Reshaping a minibinder against a bacterial DUF458 protein

The starting design is a 78-residue minibinder that lays its first and third helices across two helices and neighboring loops of its target, a bacterial DUF458 domain-containing protein. Every structure and outcome here is computed, and none has been confirmed by experiment.

Target: MFQSPTYGGLELPQIREKILEFLSKEPEKKYQLVVGTDSQPHNGQGVDFVTAIVVHCIGTGGIYFWKRVVNKKHYVLRQRMYEEATMSLEMAETVLALLHKDGITKYDVEIHVDIGTFGDTREMIQEIVGMIRGSGYTVKTKPESYAASKVADRYT

Starting binder: MELTEEEERELHFQQFKNAIEEQMKKVKESPDSLTKEEKKEVLLRAKEELAKKIDDPENADFFKRVAKFMIKAFIRSQ

Here is the predicted structure of the unmutated complex.
Amino acid sequence: MFQSPTYGGLELPQIREKILEFLSKEPEKKYQLVVGTDSQPHNGQGVDFVTAIVVHCIGTGGIYFWKRVVNKKHYVLRQRMYEEATMSLEMAETVLALLHKDGITKYDVEIHVDIGTFGDTREMIQEIVGMIRGSGYTVKTKPESYAASKVADRYT
Amino acid sequence: MELTEEEERELHFQQFKNAIEEQMKKVKESPDSLTKEEKKEVLLRAKEELAKKIDDPENADFFKRVAKFMIKAFIRSQ
């Protein structure tokens, strides 16, 4: 189940309906689909993952939805970052399939990756960014990535 | 020196990724024998076969989910 500050709890068919309604209000405007996943430790007992879906009308505003999943496994940093990227890619595919049903392809799709630039993460960043770009999406990293981290801060 | 459970899982993850990348290299070095779709099928089958060697079902699932997108990116570049 997803959550939205505007619509409460939703499932994917209802999310599709709300996105299509939002797009219909100003059909001549440009829209961006942003998907990101962030993770935080869960009381030392695994990891909380938050995946956010943002539909942004350029220059105006947006709507957003998020889903929280608790995973009991412990991750080293590399695996956690791959999981975040994979969850975002899977969500983007799901949302695009829901919206692409009528042949609409006018979305700018951007994946947000919550990877810092410190330490020996450079090779991992290149691998993950390459996988995302190779899937056909634009990618943003810290500090420009915001989708999941803003949701996690506000609603956790 | 012994590895923790999560360090051992990371080692197995890297071994799995390396095996997928080796298959990609083999497919790339056999140019005129395979179409793009045939390359994809070979790699998806290799992914499934390599994942069978992973004892933990949750690890196997995670490794396959990552490999799916690695293969997608590779095929798009072909």

The first helix sits by target Arg78, Gln79 and Tyr82, while the third runs from target Lys73 past Glu83 and Glu90 to Met131. Each variant makes replacements in the incumbent, the best binder so far.

Do glutamines in place of Arg9 and Phe69 leave binding better or worse? Arg9 lies near target Lys73, His74 and Gln79; Phe69 covers target Thr86, Leu89, Glu90, Glu93 and Met131.

Prediction: better, and this variant becomes the incumbent. Gln9 hydrogen-bonds to target His74 and Gln79, and Gln69 still touches Leu89 and Met131. Removing a positive charge beside Lys73 may help, though neither replacement is tested alone.

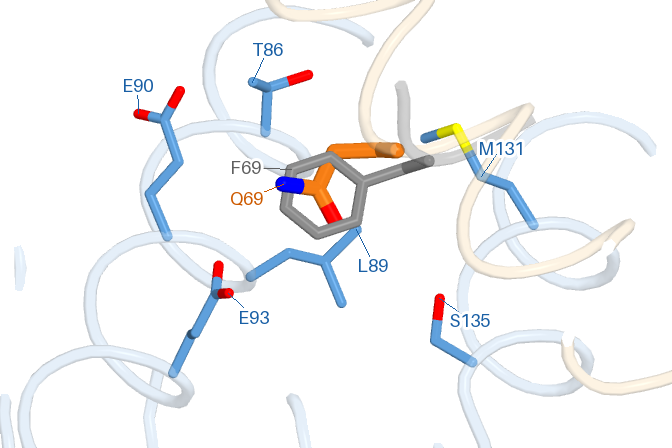
Glutamine (orange) in place of Phe69 (gray), with target residues including Leu89 and Met131 in blue. Here and below, any dashes link polar atoms that lie close in one sampled model; the text goes by what most predictions agree on, which may be fewer bonds.

Does binding survive tryptophan in place of Arg65 and serine in place of Ala73? Arg65 forms salt bridges with target Glu83 and Glu90; Ala73 rests against target Gly134.

Prediction: no, it weakens greatly. The variant cannot be placed reliably, so its contacts are unknown, but losing the salt bridges is a plausible cause.

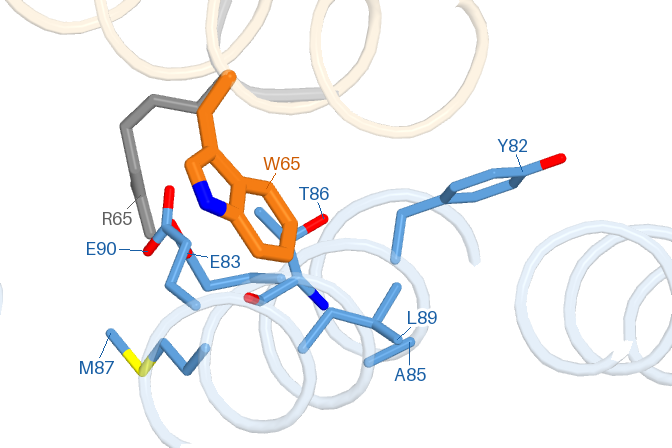
Tryptophan in place of Arg65, overlaid on the incumbent's pose near target Glu83, Thr86 and Glu90.

Do aspartate in place of Glu10 and leucine in place of Phe62 disrupt association? Glu10 pairs with target Arg78; Phe62 touches target Lys73, Gln79, Tyr82 and Glu83.

Prediction: no, association improves, and both replacements join the incumbent. Asp10 keeps the salt bridge, and Leu62 gives up only Tyr82. Smaller side chains may fit more comfortably, but the contacts offer no clear explanation.

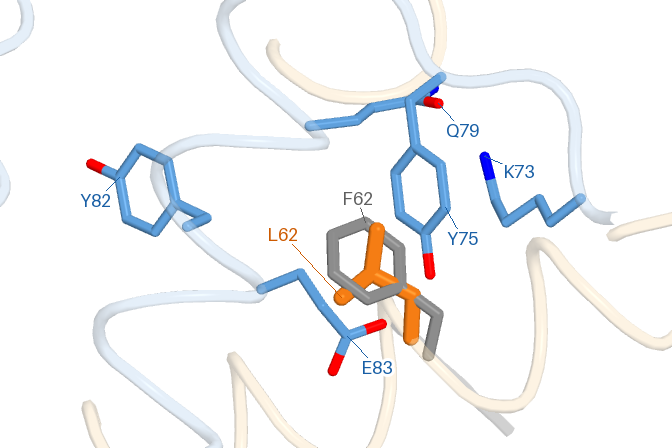
Leucine in place of Phe62, near target Lys73, Gln79, Tyr82 and Glu83.

Do alanine in place of Glu6 and methionine in place of Leu62 reduce affinity? Glu6 touches target Val76; Leu62 meets target Lys73, Gln79 and Glu83.

Prediction: yes, affinity seems to decrease. Ala6 hardly reaches the target and Met62 loses Lys73, so either may loosen the fit.

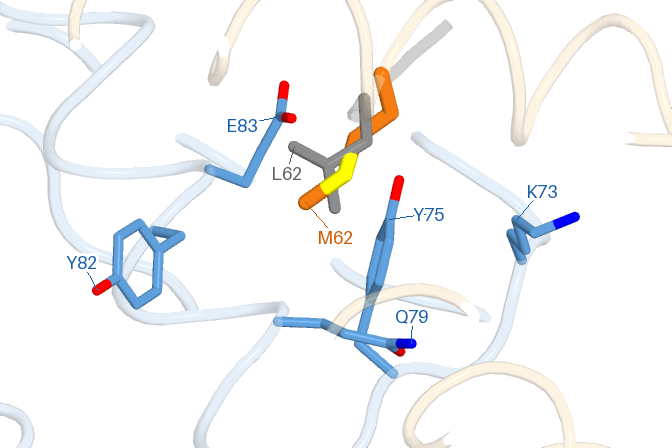
Methionine in place of Leu62, near target Lys73, Gln79 and Glu83.

Is binding better or worse with glutamate in place of Gln9 and phenylalanine in place of Arg65? Gln9 now rests on target Val76; Arg65 bridges target Glu83 and Glu90.

Prediction: far worse. Glu9 keeps its Val76 contact, while Phe65 lies against both target glutamates without balancing their charge, probably the larger cost.

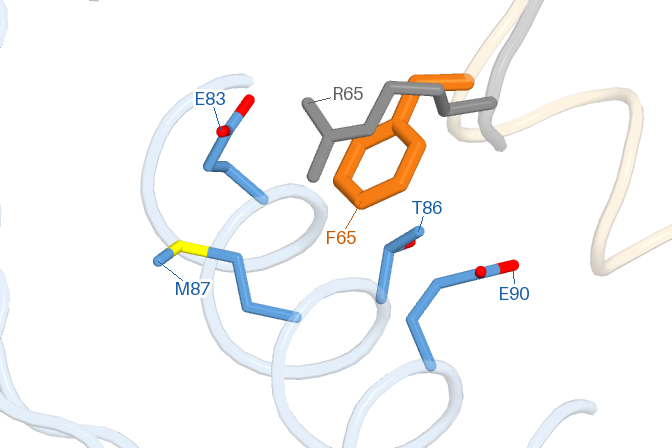
Phenylalanine in place of Arg65, near target Glu83, Thr86, Met87 and Glu90.

Does binding stay intact with isoleucines in place of Asp10 and Gln69? Asp10 pairs with target Arg78; Gln69 touches target Leu89 and Met131.

Prediction: no, it weakens sharply. Ile69 keeps those neighbors and adds target Thr86. Ile10 touches Arg78 but cannot form a salt bridge, making it the likelier culprit.

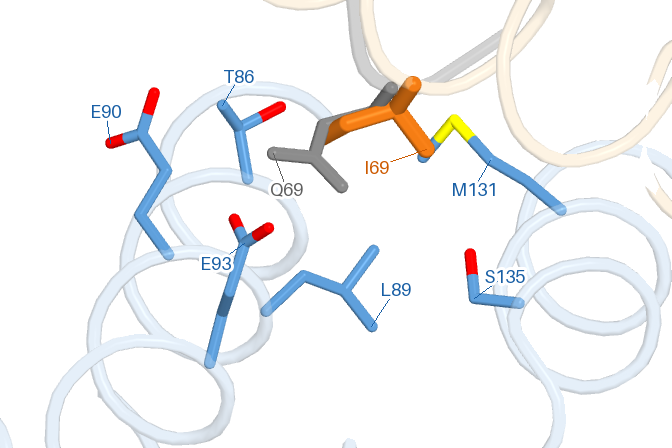
Isoleucine in place of Gln69, near target Thr86, Leu89 and Met131.

Do leucine in place of Lys17 and aspartate in place of Glu58 disrupt association? Lys17 lies on target Tyr82, near the positive Arg78; Glu58 touches target Lys73.

Prediction: no, association is about the same, and the incumbent stays. Leu17 still meets Tyr82 and Asp58 still meets Lys73, suggesting that the charge of binder Lys17 is dispensable.

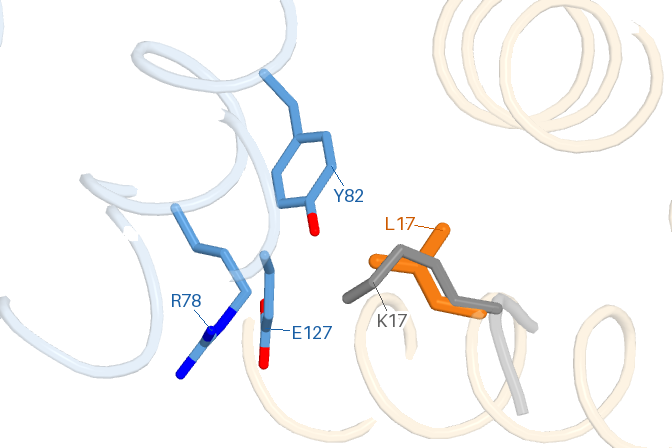
Leucine in place of Lys17, near target Arg78, Tyr82 and Glu127.

Do glutamate in place of Leu62 and leucine in place of Arg65 reduce affinity? Both old residues meet target Glu83, with Leu62 also reaching target Lys73 and Gln79, and Arg65 target Glu90.

Prediction: yes, affinity seems to fall steeply. Glu62 gains a salt bridge to Lys73 and a hydrogen bond to target Tyr75, but these apparently cannot offset the salt bridges lost with Arg65.

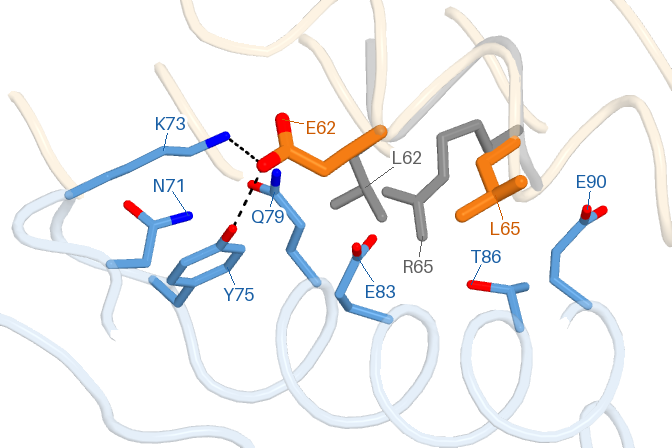
Glutamate in place of Leu62 and leucine in place of Arg65, near target Lys73, Tyr75, Glu83 and Glu90.

Do valine in place of Gln14 and lysine in place of Glu58 leave binding better or worse? Gln14 touches target Arg78, and Glu58 target Lys73.

Prediction: neither; binding looks about equal, and the incumbent stays. Both contacts persist, so charge at binder position 58 appears to matter little.

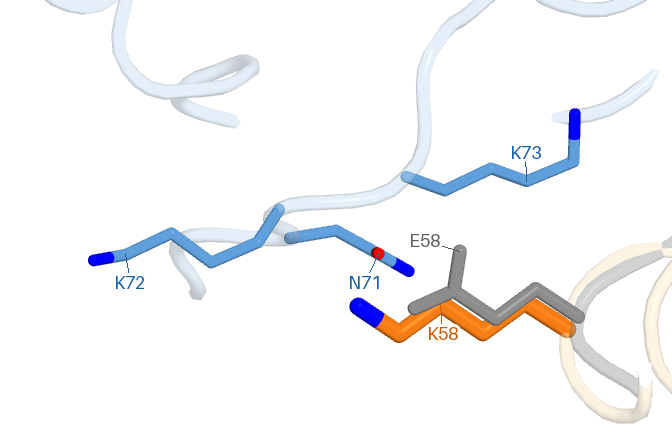
Lysine in place of Glu58, near target Asn71, Lys72 and Lys73.

Does binding survive lysine in place of Val66 and leucine in place of Met70? Val66 sits against target Tyr82; Met70 only grazes target Met131.

Prediction: no, it weakens greatly. Leu70 settles against Met131, and Lys66 bonds with target Gln79 and Glu83. Those gains do not explain the loss, though burying a charge may cost more than the new bonds repay.

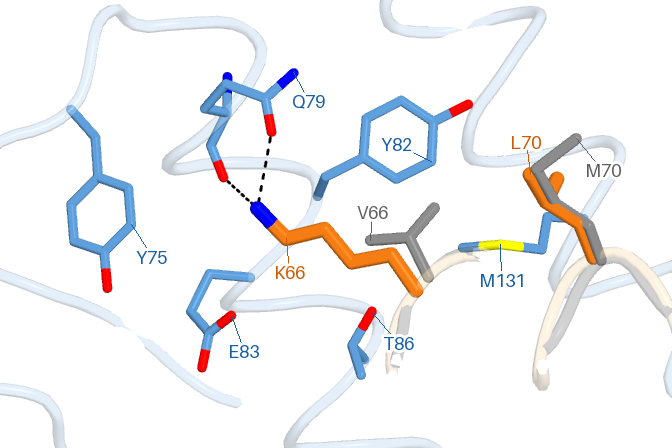
Lysine in place of Val66 and leucine in place of Met70, near target Gln79, Tyr82, Glu83 and Met131.

Do aspartate in place of Glu58 and isoleucine in place of Arg76 disrupt association? Glu58 meets target Lys73; Arg76 lies along target Ser135 and Gly136.

Prediction: no, association is essentially unaffected, and the incumbent stays. Asp58 retains Lys73 and Ile76 retains Ser135, suggesting tolerant edges to the interface.

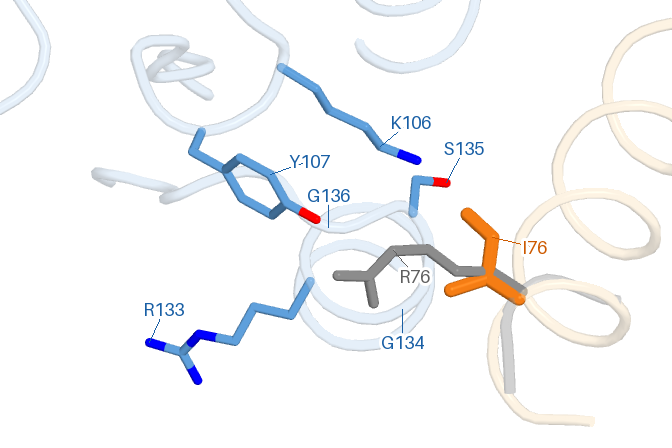
Isoleucine in place of Arg76, near target Gly134, Ser135 and Gly136.

Do asparagine in place of Glu58 and aspartate in place of Leu62 reduce affinity? Both old residues touch target Lys73, and Leu62 also meets target Gln79 and Glu83.

Prediction: yes, affinity seems to drop. The Asn58 backbone hydrogen-bonds to Lys73. Asp62 pairs with that lysine but also sits near Glu83, where repulsion may outweigh the gain.

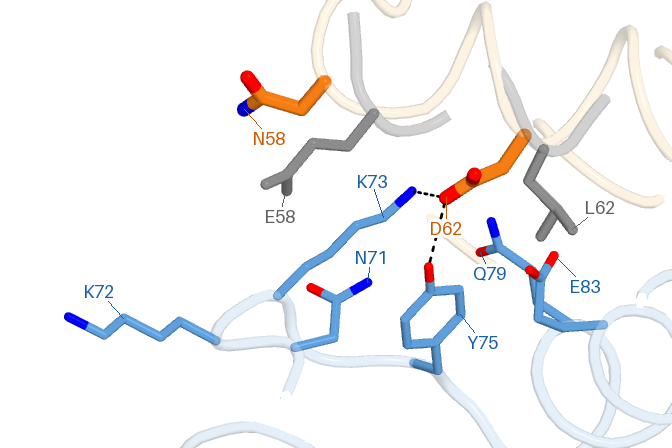
Asparagine in place of Glu58 and aspartate in place of Leu62, near target Lys73, Tyr75 and Glu83.

Is binding better or worse with tyrosines in place of Lys17 and Val66? Both old residues lean on target Tyr82.

Prediction: worse. Both rings keep that contact and Tyr66 reaches target Met131, but binder Leu62 loses target Lys73. The added bulk may shift how the helices sit.

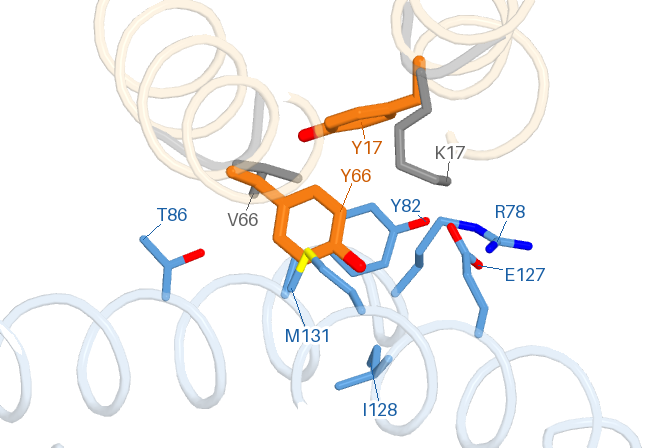
Tyrosines in place of Lys17 and Val66, near target Arg78, Tyr82 and Met131.

Does binding stay intact with tyrosine in place of Asp10 and phenylalanine in place of Leu62? Asp10 pairs with target Arg78; Leu62 meets target Lys73, Gln79 and Glu83.

Prediction: no, it weakens. Tyr10 spreads over target Val76, Arg78 and Gln79, and Phe62 adds target Tyr75 and Tyr82. Broader contact seems a poor trade for the salt bridge and the compact leucine.

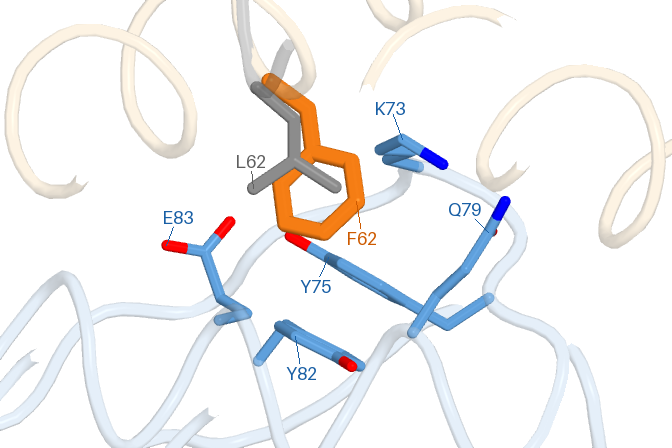
Phenylalanine in place of Leu62, near target Lys73, Tyr75 and Tyr82.

Do arginine in place of Gln9 and glutamate in place of Asp10, both starting residues restored, disrupt association? Gln9 touches target Val76; Asp10 pairs with target Arg78.

Prediction: yes, association suffers. Arg9 hydrogen-bonds to the backbone of target His74 but again brings positive charge near target Lys73, while Glu10 loses the salt bridge. Either could contribute.

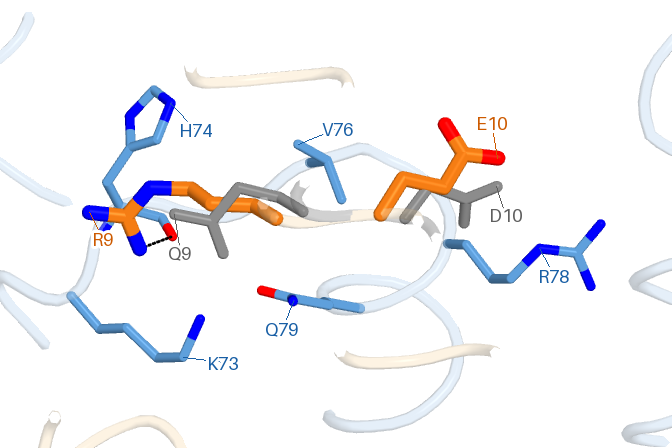
Arginine in place of Gln9 and glutamate in place of Asp10, near target Lys73, His74 and Arg78.

Do glutamate in place of Phe13 and tyrosine in place of Leu62 reduce affinity? Phe13 spans target Arg78, Gln79 and Tyr82; Leu62 meets target Lys73, Gln79 and Glu83.

Prediction: yes, affinity seems to fall sharply. Tyr62 adds target Tyr75 and Tyr82, but Glu13 keeps only Arg78. Losing the broad ring of Phe13 is a likely cost.

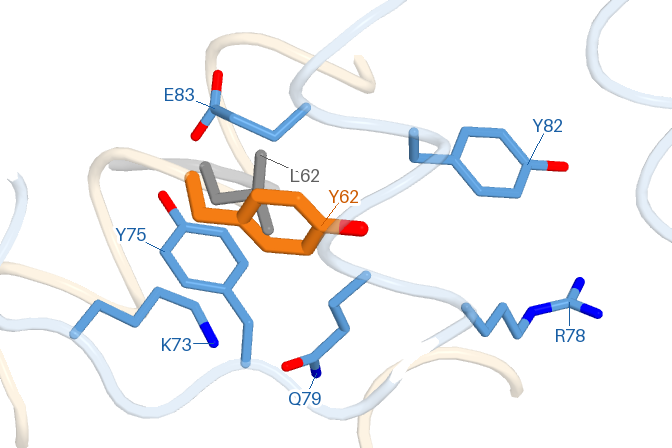
Tyrosine in place of Leu62, near target Tyr75, Gln79 and Tyr82.

Do arginines in place of Gln9 and Phe13 leave binding better or worse? Gln9 rests on target Val76; Phe13 covers target Arg78, Gln79 and Tyr82.

Prediction: far worse. Arg9 scarcely meets the target. Arg13 bonds with target Tyr82 and Glu127 but sits near the like-charged Arg78, suggesting that polar bonds substitute poorly for the ring.

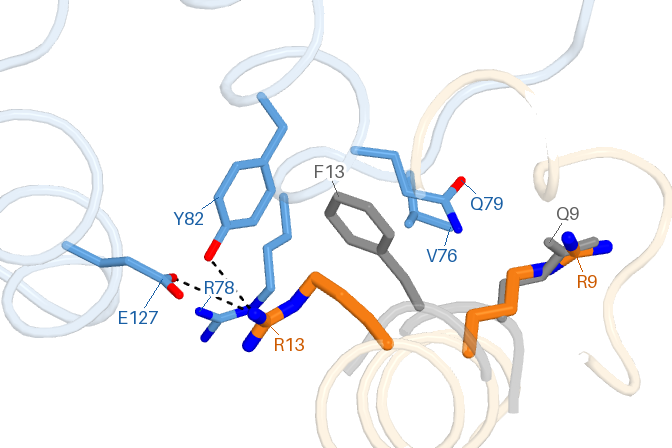
Arginines in place of Gln9 and Phe13, near target Val76, Arg78, Tyr82 and Glu127.

The best design overall is the third variant, with glutamines in place of Arg9 and Phe69, aspartate in place of Glu10 and leucine in place of Phe62. Its interface is modelled with confidence, and it is predicted to bind better than the start.

Final binder: MELTEEEEQDLHFQQFKNAIEEQMKKVKESPDSLTKEEKKEVLLRAKEELAKKIDDPENADLFKRVAKQMIKAFIRSQ

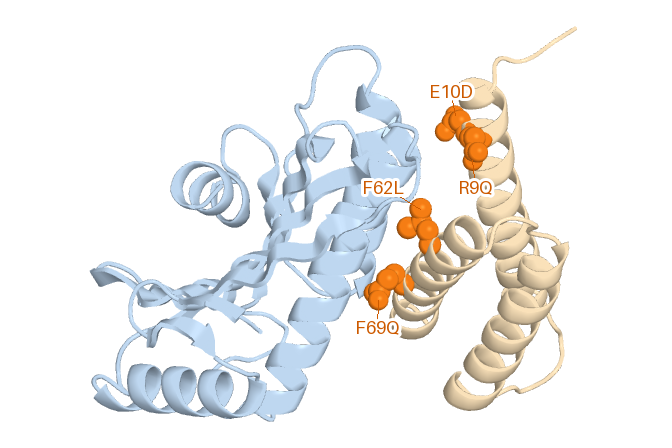
The final complex, with the target pale blue, the binder pale orange and side chains that differ from the start as orange spheres.

Because replacements come in pairs, what this target wants at any one position is an inference. The predictions favor an interface carried by binder Arg65, bridging target Glu83 and Glu90; binder Asp10, a short acid paired with target Arg78; and binder Phe13, a nonpolar ring across target Arg78, Gln79 and Tyr82. They also favor compact hydrophobic side chains in the binder's third helix, leucine at 62 and valine at 66, along with neutral glutamines at 9 and 69. Binder positions 14, 17, 58 and 76 appear more forgiving.

The predictions argue against removing the charge at binder position 10 or 65, placing a charge at 13, 62 or 66, or putting large rings at 62 or 66. Extra contacts and new salt bridges often accompany weaker predicted binding here, so preserving the central pairings and their close fit comes first.